# Editing a nanobody against phosphoribosylglycinamide formyltransferase

The target was a bacterial phosphoribosylglycinamide formyltransferase: MSARLAVLVSGGGSNLQAVLDACARGELSACVVGVVSNRVDAFALERARLAGVPHTVVPPLTGEARSDYDARLRDAVQHWQPDVVVLAGFMRVLSRVFLDAFALRVVNLHPALPGELPGVRAIERAHAEAVAGRRTRSGVMVHLVPDEGVDDGPVLAVAEVPMTADESFESFAARMHAAEHRLLVDALVQFLDLSSKGAQP

Starting nanobody, numbered sequentially along the chain: QLQLVESGGGLVQAGGSLRLSCTASGRFLLLGWFRQGPGKEREFVALIILFNGWTYYADSVKGRFTISRDNAKNTLYLQMNSLKSEDTAVYYCAAFAIDEDTGSFHVYWGKGTRVTVSS

In silico complex, binder last:
Amino acid sequence: MSARLAVLVSGGGSNLQAVLDACARGELSACVVGVVSNRVDAFALERARLAGVPHTVVPPLTGEARSDYDARLRDAVQHWQPDVVVLAGFMRVLSRVFLDAFALRVVNLHPALPGELPGVRAIERAHAEAVAGRRTRSGVMVHLVPDEGVDDGPVLAVAEVPMTADESFESFAARMHAAEHRLLVDALVQFLDLSSKGAQP
Amino acid sequence: QLQLVESGGGLVQAGGSLRLSCTASGRFLLLGWFRQGPGKEREFVALIILFNGWTYYADSVKGRFTISRDNAKNTLYLQMNSLKSEDTAVYYCAAFAIDEDTGSFHVYWGKGTRVTVSS
């Protein structure tokens, strides 16, 4: 039985594409049943369209309270009745208005090691630190989002990415994105693996 | 259908301890505890990820609460130490699991057990 995934995006959607490709080749026993963007110009929406996946845009309204926005987002996502909600480059912090509707079932990808570089632009910040001689490694994690904590939820998977001070940002970002794609798919495969479930420690 | 049965709630003085139990058997992805205090929304407390055994706690309970599981007894535990009045709530066992009949994923909730912390 394939798990039903809803994917939330804000931008280019390369992580969405990695998930779509893994589903299509049978590596991930899931299907993407909906894609939501908070931005009308997100290229991820075109990826969804090309893949024949339902998609919609839920942009913030001028003056809208965050809880009201999150209620509209929740309702849009609930329409597809997903098993798991995947935040893949989604650039808004979600409140309990959203998270409580999907308790235990919200997964985020963050391009940093656990406990490091919370929030936006983690790849850029890691590179700046390495150029300054303050960092020799970064990484990618996939984690659950059980509450409003920013990038600090229970870790499902992690991958370390070594750094040097003389690597270009473009080269580092490419290696980070490749690590993101691989880790997100691997984490979802492991998390959703039906063949090994049961009362395991 | 999977059923979750909590026990171990009660009245306790601040600074005291309680251990909650939840009997659960089946194929799980996650097991956890949530709570709902008077006039509040249900909130996350702790969880355990079954495939790697990692645990996670809400900030408000870190260092005071411990989640654990006894596979032989099919029982999830929440050890609650150094209890505070703000811990007063109905505590719910929760599971993200596979429905054996349909193969679909679901979140299952227990009926709850009340914990009252007196000052």
């Amino acid at each position: 039985m394939s798990a039903r995934l809803a994917v939330l995006v804000s931008g280019g959607g390369s992580n969405l594409q990695a998930v779509l490709d893994a589903c299509a080749r049978g590596e991930l026993s899931a299907c993407v049943v909906g894609v939501v963007s908070n931005r009308v110009d997100a290229f991820a929406l075109e990826r969804a369209r090309l893949a024949g996946v339902p998609h919609t845009v839920v942009p913030p309204l001028t003056g809208e309270a965050r809880s009201d926005y999150d209620a509209r987002l929740r309702d849009a996502v609930q329409h597809w009745q997903p098993d798991v909600v995947v935040l893949a480059g989604f650039m808004r912090v979600l409140s309990r208005v959203f998270l409580d509707a999907f308790a235990l079932r919200v997964v985020n990808l963050h391009p940093a090691l656990p406990g490091e570089l919370p929030g936006v632009r983690a790849i850029e910040r890691a590179h700046a630190e390495a150029v300054a001689g303050r960092r020799t490694r970064s990484g990618v994690m996939v984690h659950l989002v059980p509450d409003e904590g920013v990038d600090d939820g229970p870790v499902l998977a992690v991958a370390e990415v070594p750094m040097t001070a003389d690597e270009s940002f473009e080269s580092f970002a490419a290696r980070m994105h490749a690590a993101e794609h691989r880790l997100l798919v691997d984490a979802l495969v492991q998390f959703l693996d039906l063949s090994s479930k049961g009362a395991q420690p | 259908q999977l059923q979750l049965v909590e026990s171990g709630g009660g009245l306790v003085q601040a600074g005291g301890s309680l251990r909650l139990s939840c009997t659960a058997s089946g194929r799980f992805l996650l097991l956890g505890w949530f709570r709902q205090g008077p006039g509040k929304e249900r909130e996350f407390v702790a969880l355990i990820i079954l495939f790697n055994g990692w645990t996670y706690y809400a900030d408000s309970v870190k260092g005071r609460f411990t989640i654990s599981r006894d596979n032989a007894k099919n029982t999830l535990y929440l050890q609650m130490n150094s209890l505070k009045s703000e811990d007063t709530a109905v505590y719910y066992c929760a599971a993200f699991a596979i429905d054996e009949d349909t193969g679909s994923f679901h979140v299952y909730w227990g009926k709850g057990t009340r914990v009252t912390v007196s000052s």

All structures and binding outcomes here came from computational predictions of the complex, and none was measured.

## Around target Asp83 and Arg105

The first design, F105N, replaced a binder phenylalanine that rested against target Ala3, Asp83 and Leu192. The predicted consequence was a large loss of binding against the starting nanobody, which remained the reference. Asn105 kept only the Asp83 contact, suggesting that a small polar side chain could not cover the two nonpolar residues.

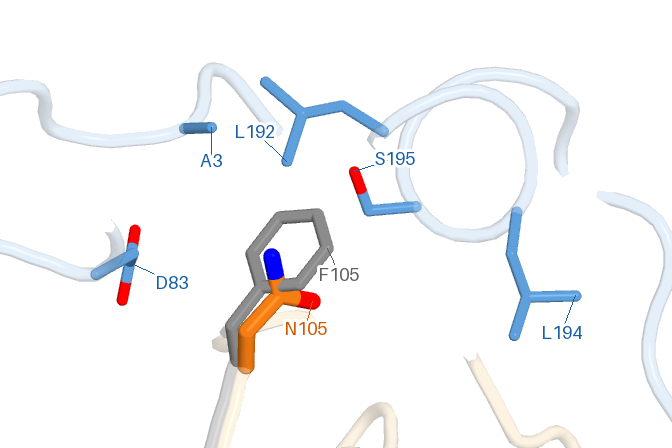
F105N beside target Ala3, Asp83 and Leu192, with the old side chain in gray, the new one in orange and target residues in blue. Dashes in these pictures mark polar contacts in a single prediction; the discussion ignores those that don't recur across predictions.

V107E put an acid where the binder's valine had touched target Arg105. Modelled binding strength shrank sharply, and no reliable pose emerged. A nearby arginine did not guarantee a salt bridge; perhaps the glutamate was too costly to bury.

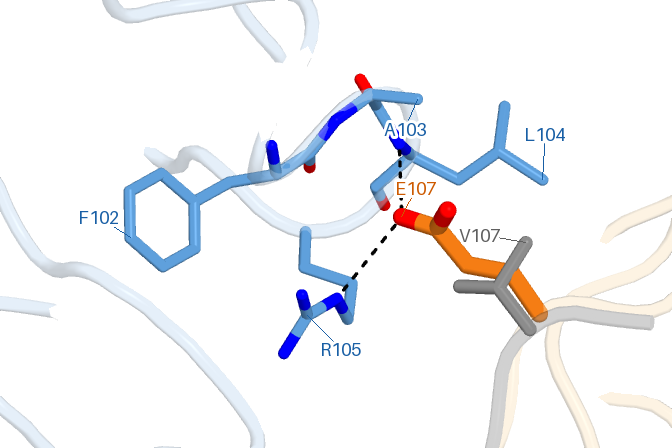
V107E near target Ala103, Leu104 and Arg105.

## The target's Pro146–Pro154 loop and C-terminal segment

Y56L removed a binder tyrosine that lay across target Pro146, Asp152, Gly153 and Pro154 and hydrogen-bonded to Asp152. Versus the reference, this was predicted to be a much weaker binder. The complex could not be placed with confidence, plausibly because leucine offered neither a flat ring for the prolines nor a hydroxyl for the aspartate.

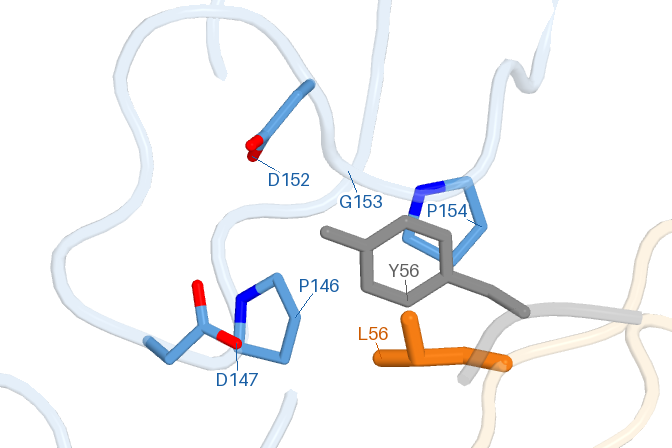
Y56L with target Pro146, Asp152, Gly153 and Pro154.

R27N shortened a binder arginine that hydrogen-bonded to the backbone of target Leu194 and touched Gly198. Computed affinity held steady, and the edit was not kept. Asn27 only grazed Leu194, while binder Leu47 lost its contact with target Pro146 and binder Tyr56 its hydrogen bond to Asp152. Those interactions apparently contributed little here.

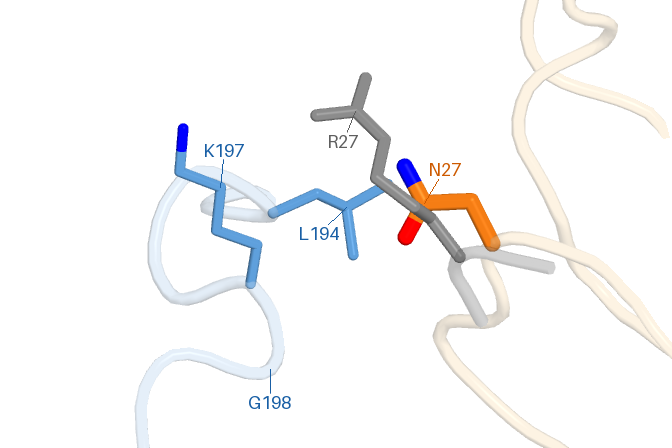
R27N beside target Leu194, Lys197 and Gly198.

F105V put a small hydrophobic residue in place of the ring lying against target Ala3, Asp83 and Leu192. Expected affinity fell far below the reference, with no trustworthy pose. Together with F105N, this suggested that the site needed an aromatic ring's size as well as nonpolar character.

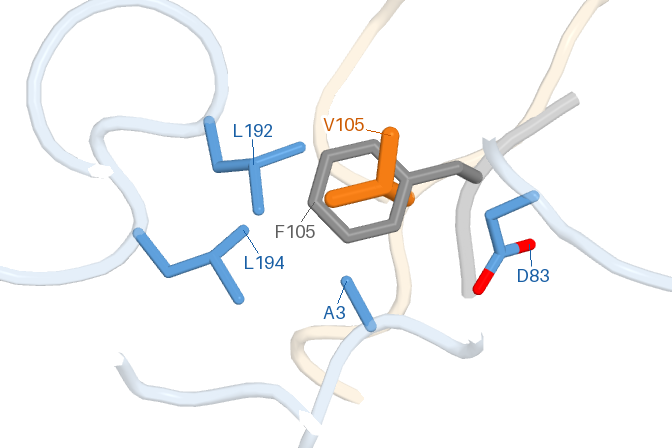
F105V with target Ala3, Asp83 and Leu192.

## The target strands at Leu144 and Leu156

I49Y enlarged a binder isoleucine nestled among target Leu144, Pro154 and Leu156. The predicted effect on complex formation was a large loss. There was no dependable pose to inspect, but tyrosine may have been too bulky for this nonpolar cluster.

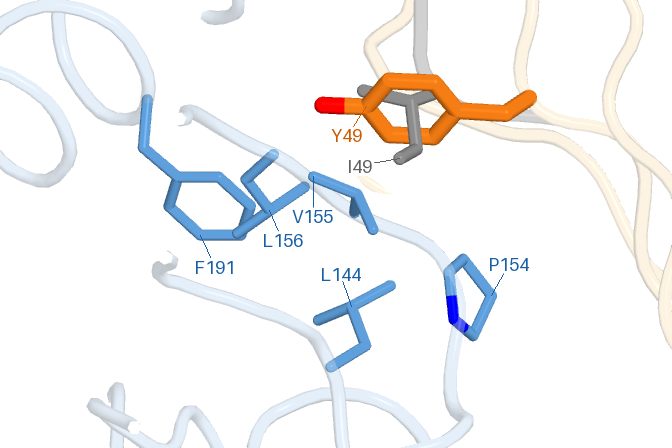
I49Y among target Leu144, Pro154 and Leu156.

N52S changed a binder asparagine that only brushed target Val155 and Leu156. Computed binding strength dropped steeply, leaving the pose uncertain. Such faint contacts did not explain the result, though Asn52 might have helped shape its own loop.

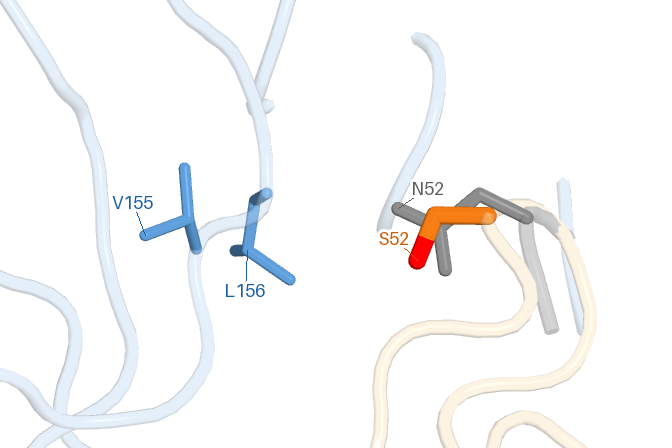
N52S next to target Val155 and Leu156.

L30F introduced a ring where the binder's leucine met target Leu104, Leu144 and Phe191. This design was modelled as a far weaker binder than the reference and had no convincing pose. The chemistry remained hydrophobic, so crowding was the likelier cause.

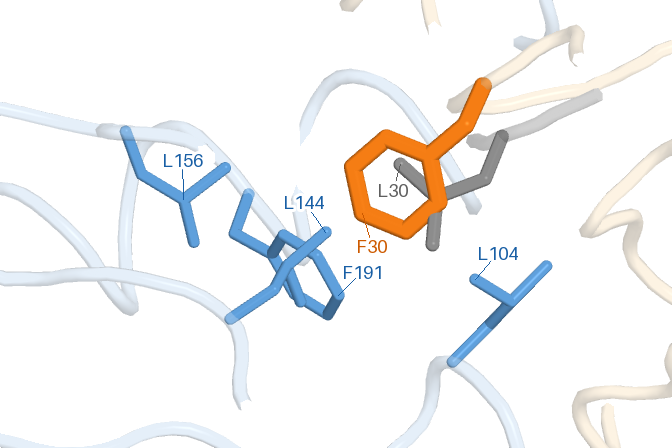
L30F facing target Leu104, Leu144 and Phe191.

## Around the target helix bearing Phe191

I98M exchanged the binder isoleucine touching target Leu194 for methionine. Predicted affinity stayed about level, and the reference was unchanged. Met98 still touched Leu194, and the backbone of binder Phe105 gained a hydrogen bond to target Asp83. Either hydrophobic shape seemed acceptable.

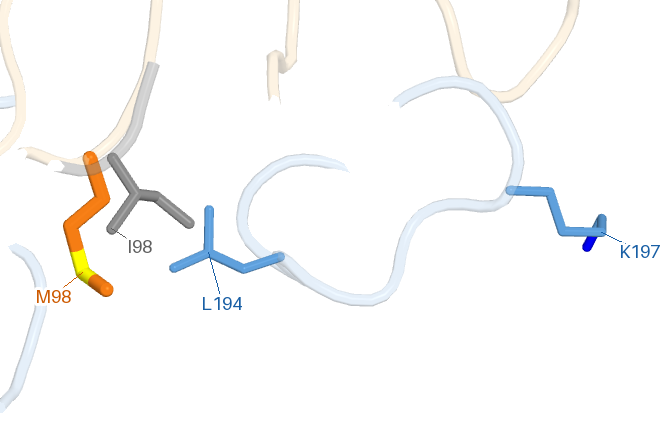
I98M near target Leu194 and Lys197.

F51V trimmed a binder ring that contacted target Leu156, Gln190 and Phe191. Computed affinity decreased relative to the reference. Val51 lost all three partners and merely skimmed target Ser196 and Lys197, probably because it was too short to span the strand and helix.

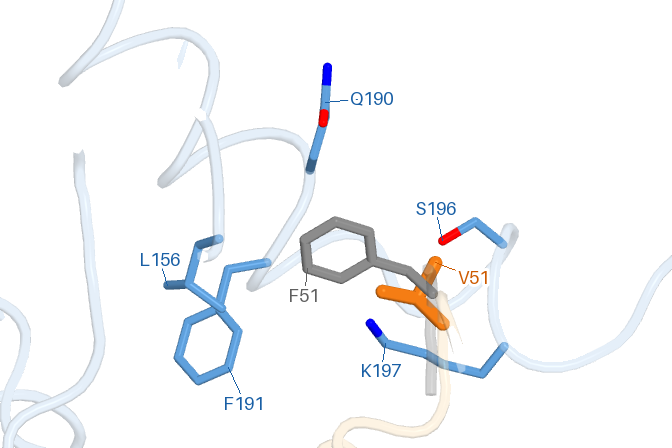
F51V with target Leu156, Gln190, Phe191, Ser196 and Lys197.

F96Y added a hydroxyl to the binder ring surrounded by target Val84, Leu104, Arg105 and Phe191. The prediction was a loss of binding. Tyr96 hydrogen-bonded to the backbone of target Asp83 but no longer touched Val84, so the new bond may not have repaid the disturbed packing.

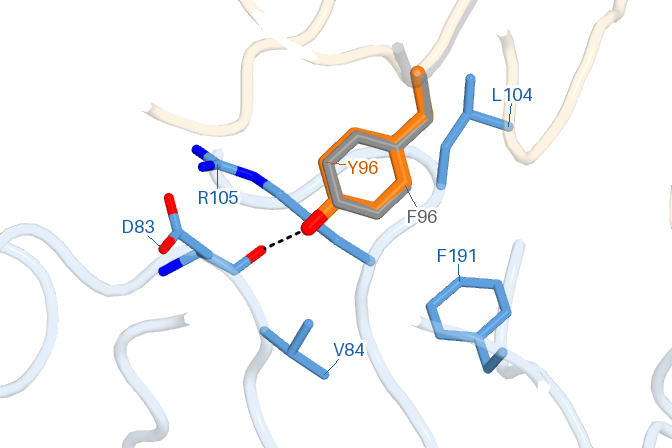
F96Y among target Asp83, Val84, Leu104, Arg105 and Phe191.

F105Y added the same hydroxyl to the ring against target Ala3, Asp83 and Leu192. Modelled binding strength grew, and this design became the reference. Tyr105 retained all three contacts and added a hydrogen bond to the Leu192 backbone. Unlike Tyr96, it gained a polar partner without giving up any packing, which likely explained the difference.

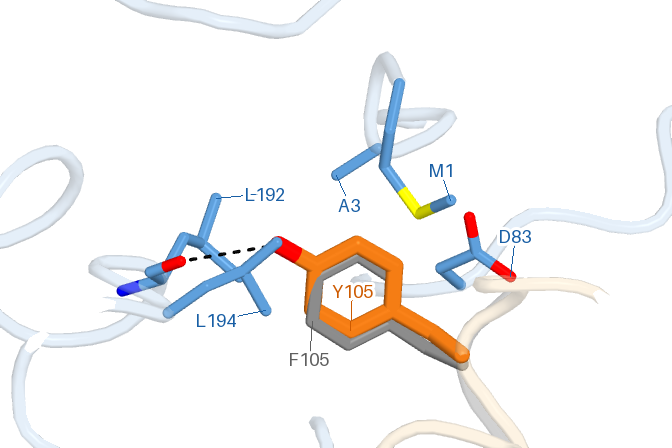
F105Y beside target Ala3, Asp83 and Leu192.

L29D, made on the Tyr105 background, placed a charge where the binder's leucine leaned on target Phe191 and Leu192. It was predicted to bind far more weakly than the reference, and no reliable pose was found. Aspartate presumably gained nothing from those nonpolar side chains to offset shedding its water.

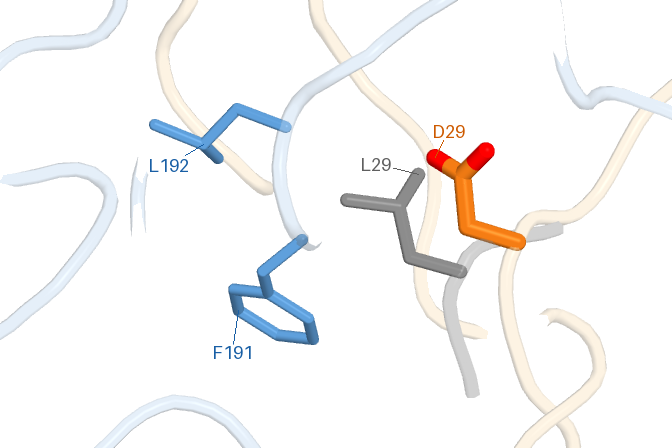
L29D, overlaid on the reference pose, with target Phe191 and Leu192.

L29I changed only the branching of that same leucine beside target Phe191 and Leu192. Expected affinity held steady, so Leu29 stayed. Ile29 kept just the Phe191 contact, suggesting that hydrophobicity mattered more here than exact shape.

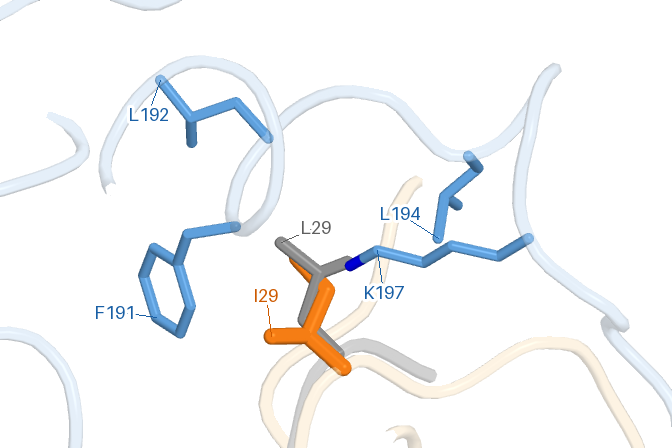
L29I next to target Phe191 and Leu192.

F51R put a long, positively charged side chain in place of the ring touching target Leu156, Gln190 and Phe191. Predicted affinity increased, making F105Y+F51R the reference. Arg51 lay against Gln190 and formed a salt bridge with target Asp193. Binder Arg27 also paired with Asp193 and hydrogen-bonded to target Ser196, and binder Phe96 reached target Leu192. Meanwhile, binder Leu29, Ile49 and Ile98 lost touch with target Phe191, Pro154 and Leu194, respectively. Arginine probably supplied the reach that valine lacked, along with a charge suited to this polar edge.

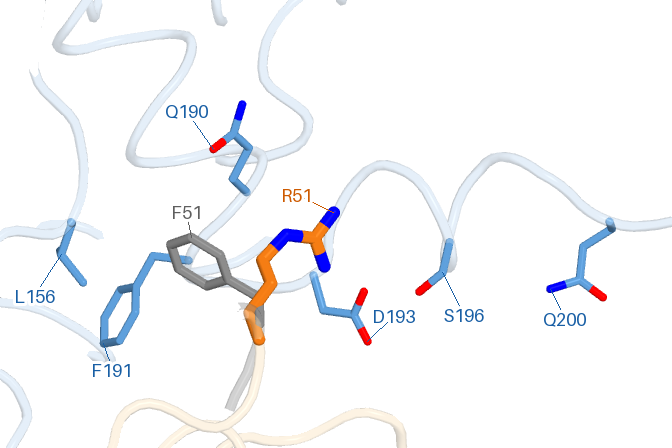
F51R with target Leu156, Gln190, Phe191 and Asp193.

L30V shortened the binder leucine set against target Leu104, Leu144 and Phe191. The computed result was a gain in binding, and the edit was kept. Val30 held all three partners. Binder Leu47 gained contact with target Leu104, binder Ile49 regained Pro154, and binder Asn52 hydrogen-bonded to the backbone of target Val155. Hydrogen bonds from binder Arg27, Tyr56 and Tyr105 to target Ser196, the Asp152 backbone and Lys197, respectively, were lost. Given the L30F result, a smaller residue may have let the neighboring surfaces settle closer.

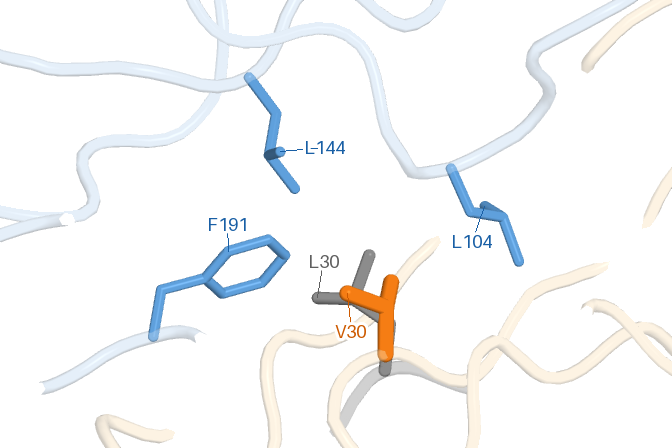
L30V facing target Leu104, Leu144 and Phe191.

## The interface as a whole

The best design was L30V+F51R+F105Y, predicted to bind far better than the starting nanobody and with a confidently modelled interface.

Its sequence: QLQLVESGGGLVQAGGSLRLSCTASGRFLVLGWFRQGPGKEREFVALIILRNGWTYYADSVKGRFTISRDNAKNTLYLQMNSLKSEDTAVYYCAAFAIDEDTGSYHVYWGKGTRVTVSS

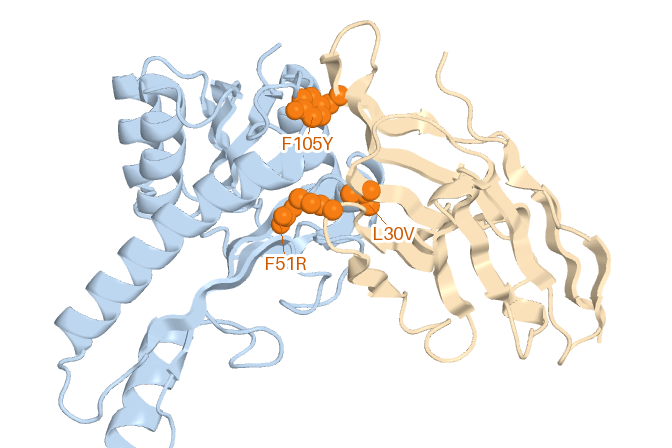
The whole L30V+F51R+F105Y complex, with the target in pale blue, the binder in pale orange and the edited side chains as orange spheres.

The predictions favored a closely fitted hydrophobic center over target Leu104, Leu144 and Phe191. On the binder, that meant compact valine at 30, isoleucine at 49, phenylalanine at 96, and leucine or isoleucine at 29. Around this center they favored Tyr56 across the target's proline-bearing loop and Tyr105, whose hydroxyl reached the target's Leu192 backbone.

Binder position 51 did best with a long polar side chain, although its partners varied. In the final model, Arg51 hydrogen-bonded to target Gln190 and the Leu156 backbone, while binder Arg27 held the salt bridge to Asp193. Binder Asn52 and Val107 were worth retaining, whereas positions 27 and 98 each tolerated the one alternative tried on the starting nanobody.

The predictions argued against acids at binder positions 29 and 107, aromatic bulk at 30 and 49, a hydroxyl at 96, and smaller side chains at 51, 52, 56 and 105.